Designing a minibinder against Helicobacter lipopolysaccharide heptosyltransferase I

The target is lipopolysaccharide heptosyltransferase I from Helicobacter.

Target sequence: MGGGGYKILINPFSNACQYTLSQKGWLKLIEQICQNSLFTPIVITYPKVYEKFIQDKAEYEGNTQALSRLVIIKNDEKILNLVALIEQMDCVISTSTGPIHIASNLRIPSIGLYPKFDMVRWGTYSKDYVFIPRPKVSLSPKQEQSIILSTLAKLSIKFRS

Starting binder sequence: QESPEDNKEIGEDLIEAARELLREAPNNPEARRLLELAIGVLSEDYPEISQEVIEDIKRVLAQ

Predicted structure:
Amino acid sequence: MGGGGYKILINPFSNACQYTLSQKGWLKLIEQICQNSLFTPIVITYPKVYEKFIQDKAEYEGNTQALSRLVIIKNDEKILNLVALIEQMDCVISTSTGPIHIASNLRIPSIGLYPKFDMVRWGTYSKDYVFIPRPKVSLSPKQEQSIILSTLAKLSIKFRS
Amino acid sequence: QESPEDNKEIGEDLIEAARELLREAPNNPEARRLLELAIGVLSEDYPEISQEVIEDIKRVLAQ
């Protein structure tokens, strides 16, 4: 893949999962990972999510120069192609959705943004979690910032030289 | 609506991450940032958070 460093898959797509950051929150996390040259951040899109993700990225008002380091892979909907791509990653950051469970089955390290119930029921190989509550409406800015910073800290601990 | 229980869990994640960073690098500036945010998250919702926990965090931050 292009770029040096560890390949970090960030999965911001969670149509079936209510426990997630806002799209702006996911882009902030991605931007922060982009700012660390130790990492090559990667997002894998599929047809249903591609246009909205590109639009959200274009509307993001943060450090757009840092975001240029993000690798976006335009994939199809075939599960075996997704499995093959995940097998090439050094780490997966995701909510409790398909990609993190694929990573777990492949023994690829992961950081899960998980509610407590899913940590027990849908646990991963890495067992690395950051708590994310089920929002009644949306997470507050302070809650999102806290979850993002905990996730970044876990990533840096996992890949210290 | 934020619940105190959710904010307690979020704050504990910040504190644990900060402790791991400090264990590996005692003056890690990101650990300080995490602890400051933990105070903010925990301070807004507690009669049940002990003043001792907040004071312990402040001692770490004063170093």

All structures and changes in binding described here are computed predictions, and none has been checked by experiment.

The first trial makes the swap E20->Q in the starting binder, the initial baseline. E20, in helix 1, rests against target I157. Predicted stability is essentially unchanged, so the baseline stays. Q20 keeps the same contact, which suggests that it does not depend on a negative charge.

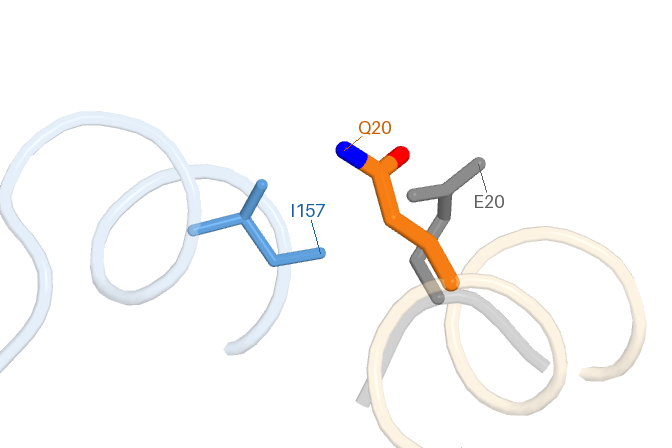
E20->Q beside target I157, with the old side chain in gray, the new one in orange and the target in blue. Each close-up shows one of several predicted models, with close polar atoms joined by dashes; the description keeps to bonds found in a majority of the models.

Next comes E2->K/R33->F. E2, in the binder's opening loop, hydrogen-bonds to target S140 and touches Q143, while R33 in helix 2 lies against target L149. The pair is predicted to destabilize the complex greatly and is dropped. The variant cannot be placed reliably on the target, and the effect of the charge reversal cannot be separated from that of the new ring.

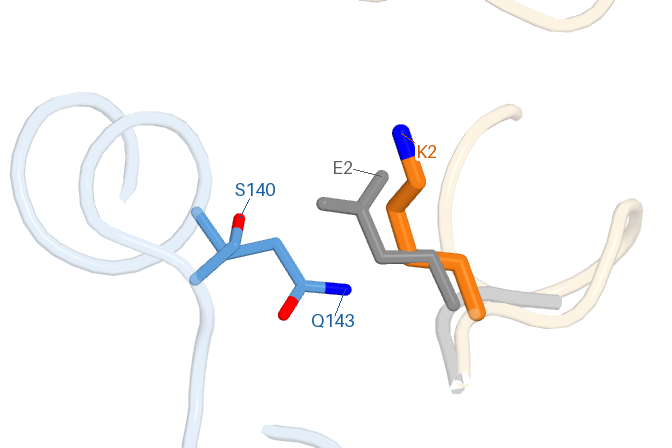
E2->K near target S140 and Q143, with the variant laid onto the baseline's pose.

Trial 3 tests L37->E in helix 2, where the leucine contacts target Q145 and S146. This swap is predicted to stabilize the complex and enters the baseline. E37 hydrogen-bonds to both residues and reaches target L149, so a polar tip may suit these neighbors better. Elsewhere, binder I10 gains target I147 and binder L14 gains target L149 and S150, although binder E44 loses its salt bridge to target K142.

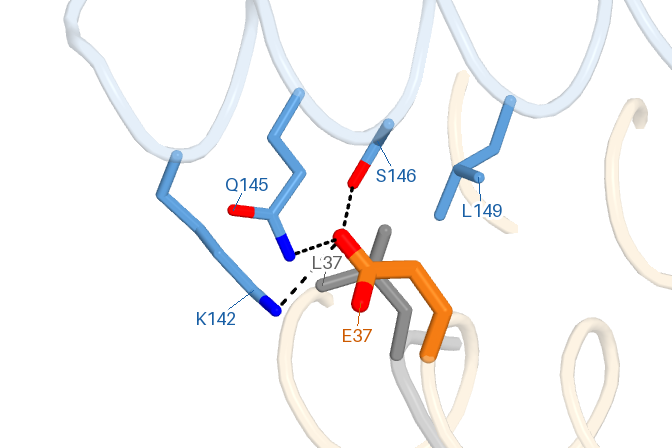
L37->E among target K142, Q145, S146 and L149.

In trial 4, I10->L alters a helix 1 residue nestled among target F131, P133, Q143 and I147. The prediction hardly moves, and I10 stays. Leucine, similarly sized and equally nonpolar, meets the same partners. Binder E37 loses its hydrogen bonds to target Q145 and S146, hinting that those bonds alone do not explain the previous gain.

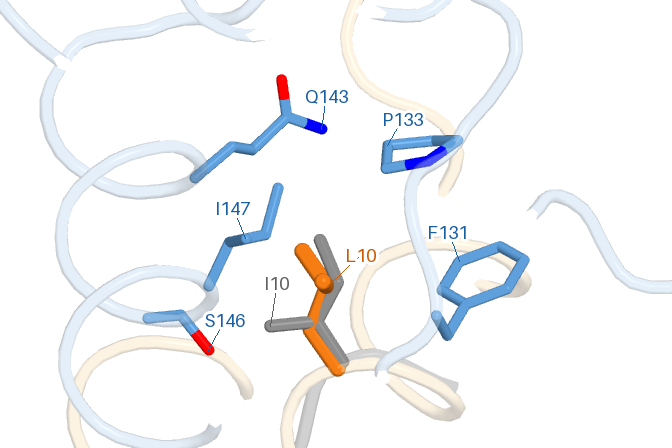
I10->L with target F131, P133, Q143 and I147.

Trial 5 combines I10->V/D13->E. I10 occupies the patch around target F131 and P133, and D13, a helical turn along, hydrogen-bonds to the backbone of target F131. A large destabilization is predicted, so neither swap is kept. No dependable arrangement emerges to show whether shortening one side chain or lengthening the other is responsible.

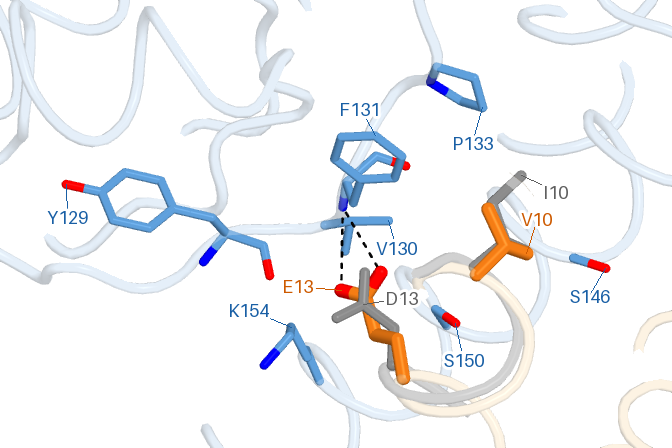
I10->V/D13->E near target V130, F131, P133 and S150.

With E20->I/V41->Y, trial 6 changes both helices. E20 leans on target I157, and V41 in helix 2 only grazes target K142 and S146. Together the swaps are predicted to destabilize the complex severely, and the baseline stands. The binder's position becomes uncertain, leaving no contacts that explain the loss.

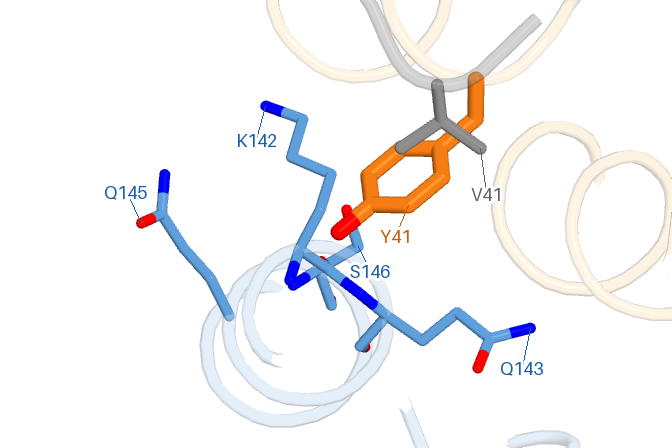
V41->Y near target K142, Q143, Q145 and S146, with the variant laid onto the baseline's pose.

Trial 7 makes I10->H/A17->M in helix 1. I10 sits against target F131, P133, Q143 and I147, while A17 lightly brushes target A153 and I157. The complex is predicted to be strongly destabilized, and the pair is discarded. The modelled placement is unreliable. A polar ring in a largely nonpolar patch could be costly, as could crowding by methionine, but neither is tested alone.

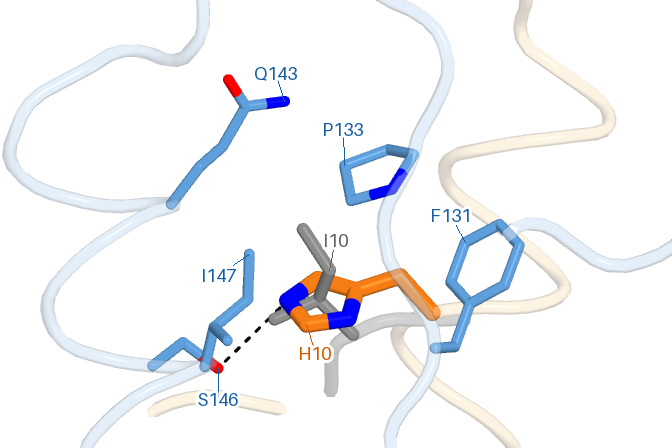
I10->H among target F131, P133, Q143 and I147.

Trial 8 takes V41->Y by itself, replacing the valine that skims target K142 and S146. Predicted stability stays level, and valine is retained. The tyrosine lies against both, hydrogen-bonding to S146 and the backbone of K142. Binder L14 gains target S146, but the contacts that binder I10 and L14 acquired in trial 3 disappear, perhaps cancelling any benefit. The loss in trial 6 therefore points to E20->I or to the combination.

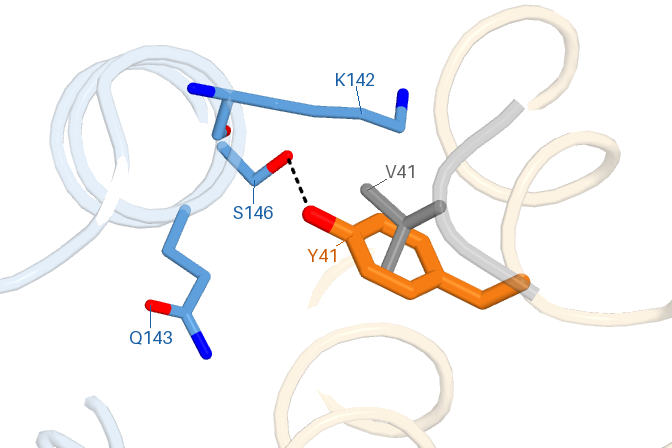
V41->Y beside target K142, Q143 and S146.

The swap in trial 9 is N7->L, at a helix 1 asparagine that hydrogen-bonds to target Q143. It is predicted to destabilize the complex sharply and is not adopted. There is no trustworthy structure to inspect, but a leucine side chain cannot hydrogen-bond, so this spot may need a small polar residue.

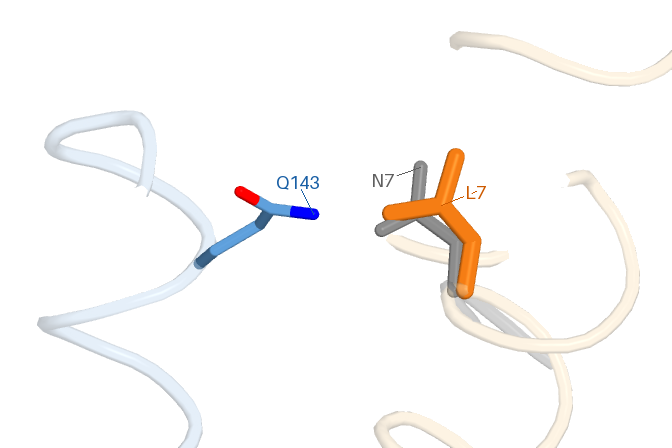
N7->L next to target Q143.

Trial 10 isolates D13->E, at the aspartate bonded to the backbone of target F131. The prediction is a large destabilization, and D13 stays. The variant has no well-defined position on the target; possibly a charge carried one methylene farther out fits poorly there. This swap could account for trial 5 by itself, leaving the effect of I10->V unknown.

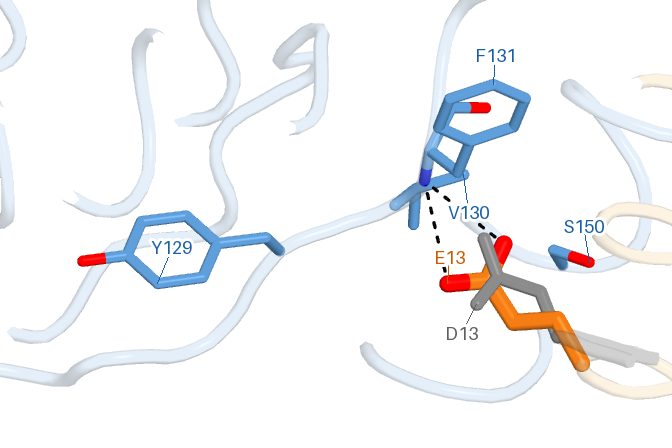
D13->E with target Y129, V130, F131 and S150.

Trial 11 turns two acids into amides with D13->Q/D45->N. D13 holds the backbone of target F131, whereas D45 in helix 2 has no lasting target contact. The pair is predicted to stabilize the complex, and both swaps join the baseline. Q13 keeps the backbone bond and also fits against target V130, F131 and S150, while N45 still lacks a steady partner. Binder E30 gains hydrogen bonds to target S156 and the A153 backbone, while binder L14 and E37 let go of target L149 and Q145, respectively. Glutamine is about as long as glutamate, so its neutral amide may be what suits this site, though a contribution from D45->N cannot be excluded.

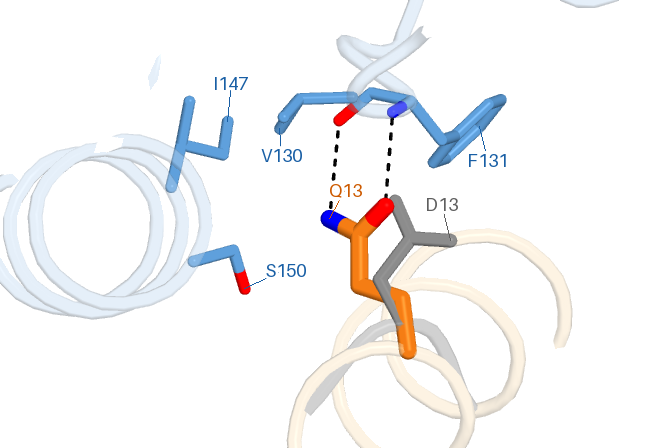
D13->Q among target V130, F131, I147 and S150.

In trial 12, E20->A trims the side chain lying on target I157. No appreciable change in stability is predicted, and E20 remains. Even alanine reaches I157, suggesting that the outer part of the glutamate adds little.

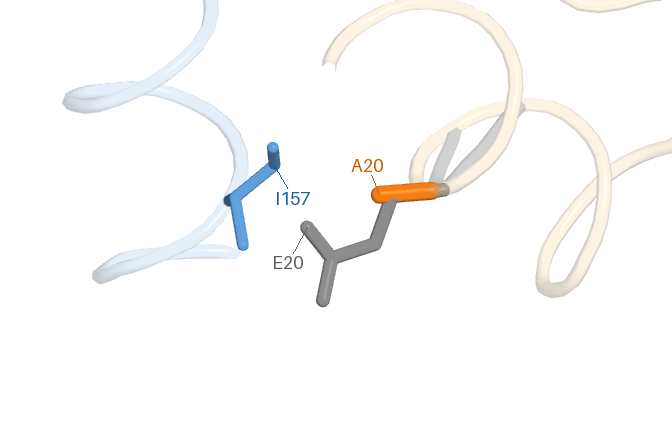
E20->A beside target I157.

Trial 13 introduces A38->M in helix 2, where alanine makes no consistent contact with the target. The swap is predicted to stabilize the complex greatly and is carried forward. M38 reaches target L149, and binder L14, L21 and L34 gain contacts with target L149, A153 and L152, respectively. Binder E30 gives up its recent hydrogen bonds, and binder L14 leaves target S150. The long, flexible methionine probably helps both helices settle onto this nonpolar face of the target.

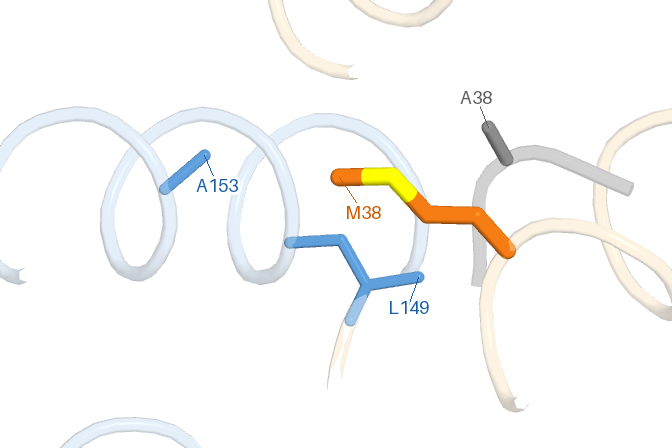
A38->M near target L149 and A153, with the old binder laid onto the new pose.

Trial 14 pairs I10->L/E24->D. I10 fills its patch around target F131, and E24 in helix 1 lies along target R160, forming a salt bridge. The predicted effect is neutral, so the baseline holds. L10 keeps the same partners, and the shorter D24 preserves the salt bridge without the packing, so charge may matter more than length there.

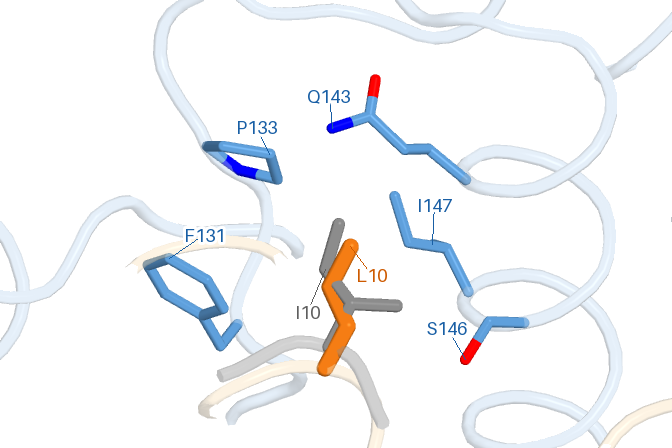
I10->L surrounded by target F131, P133, Q143 and I147.

E2->P, in trial 15, replaces the loop residue that bonds to target S140 and touches Q143. The complex is predicted to be about as stable as before, and E2 is kept. Proline trades the hydrogen bond for contact with target P133, V137 and L139 while still touching Q143. The S140 bond thus appears replaceable.

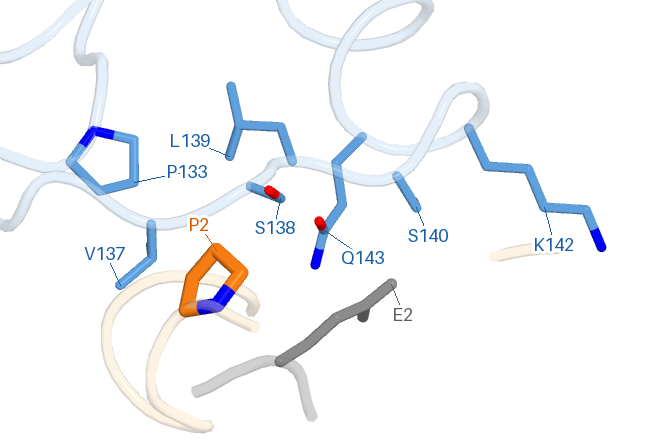
E2->P near target P133, V137, L139, S140 and Q143.

Trial 16 changes two loop residues with Q1->R/N28->D. Q1 just reaches target V137, and N28 skirts target S156 and S161. Predicted stability is little altered, and neither swap is retained. R1 still grazes target V137 and D28 brushes target S156 and R160, probably too lightly for the new charges to count.

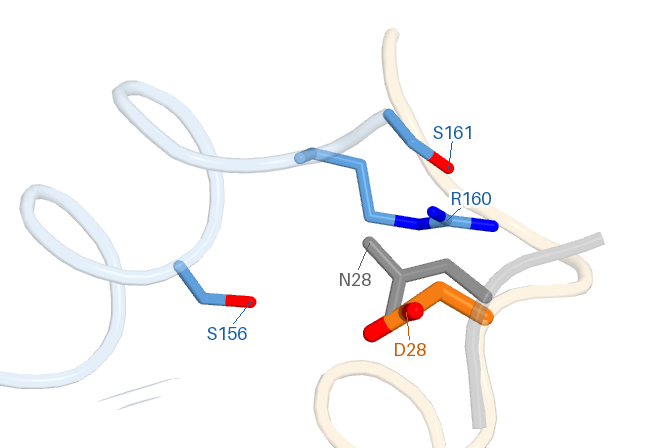
N28->D near target S156, R160 and S161.

Trial 17 applies N7->S/E20->F. In this baseline N7 makes only glancing contact with target Q143, and E20 rests on target I157. The pair is predicted neither to stabilize nor to destabilize the complex noticeably, and is set aside. S7 hydrogen-bonds to target Q143, consistent with a preference for small polar residues, while F20 keeps the I157 contact with no evident reward for its bulk.

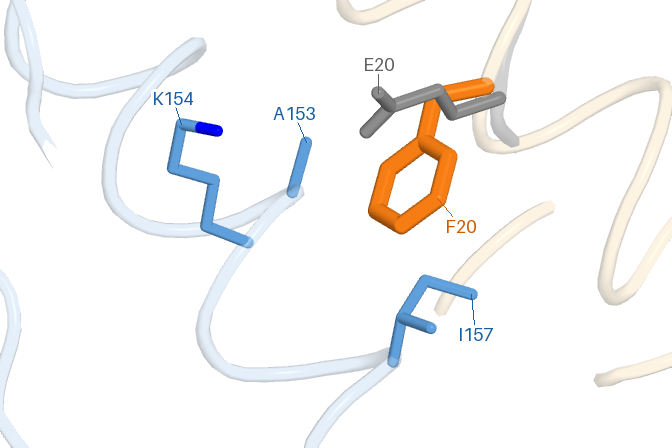
E20->F with target A153, K154 and I157.

Trial 18 tests L21->Q, at a helix 1 leucine touching target A153 and I157. Stability is predicted to be much the same, so leucine stays. Q21 hydrogen-bonds to target S156 and the A153 backbone, which may offset its lost contact with I157. Binder M38 also leaves target L149, suggesting that methionine's benefit extends beyond that one contact.

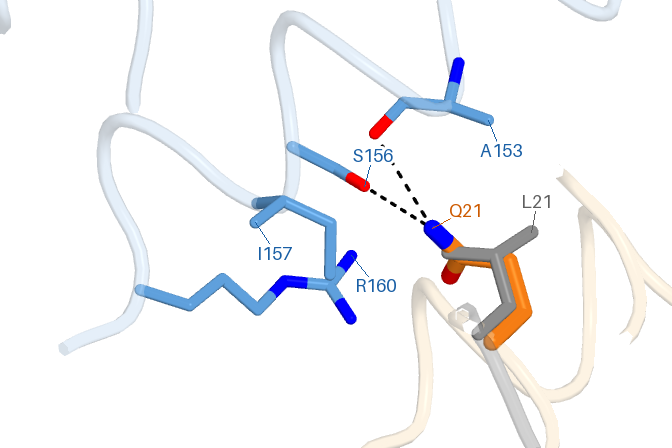
L21->Q among target A153, S156, I157 and R160.

The best design overall carries D13->Q/L37->E/A38->M/D45->N. Its interface is modelled with confidence, and its complex is predicted to be far more stable than the starting one.

Final binder sequence: QESPEDNKEIGEQLIEAARELLREAPNNPEARRLLEEMIGVLSENYPEISQEVIEDIKRVLAQ

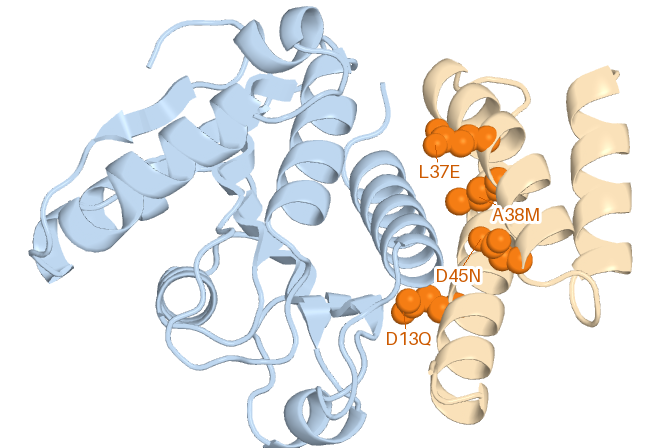
The whole final complex, with the target in pale blue, the binder in pale orange and the side chains changed from the start as orange spheres.

The predictions favor a binder that covers target L149, L152 and A153 with nonpolar side chains, here M38 together with L14, L21 and L34, although glutamine is tolerated at 21. Around target F131, they favor isoleucine or leucine at binder position 10 and a backbone-bonding glutamine at 13, tested only alongside N45. Polar residues suit the rest: asparagine or serine at 7 near target Q143, an acid at 24 facing target R160, and glutamate at 37, which ends up bonded to target Q32. Binder position 20 accepts varied side chains without a gain.

The predictions argue against glutamate at binder position 13 and leucine at 7. They also disfavor E2->K/R33->F, I10->H/A17->M and E20->I/V41->Y, though only as pairs, and they give no reason to chase extra hydrogen bonds at the expense of existing nonpolar packing.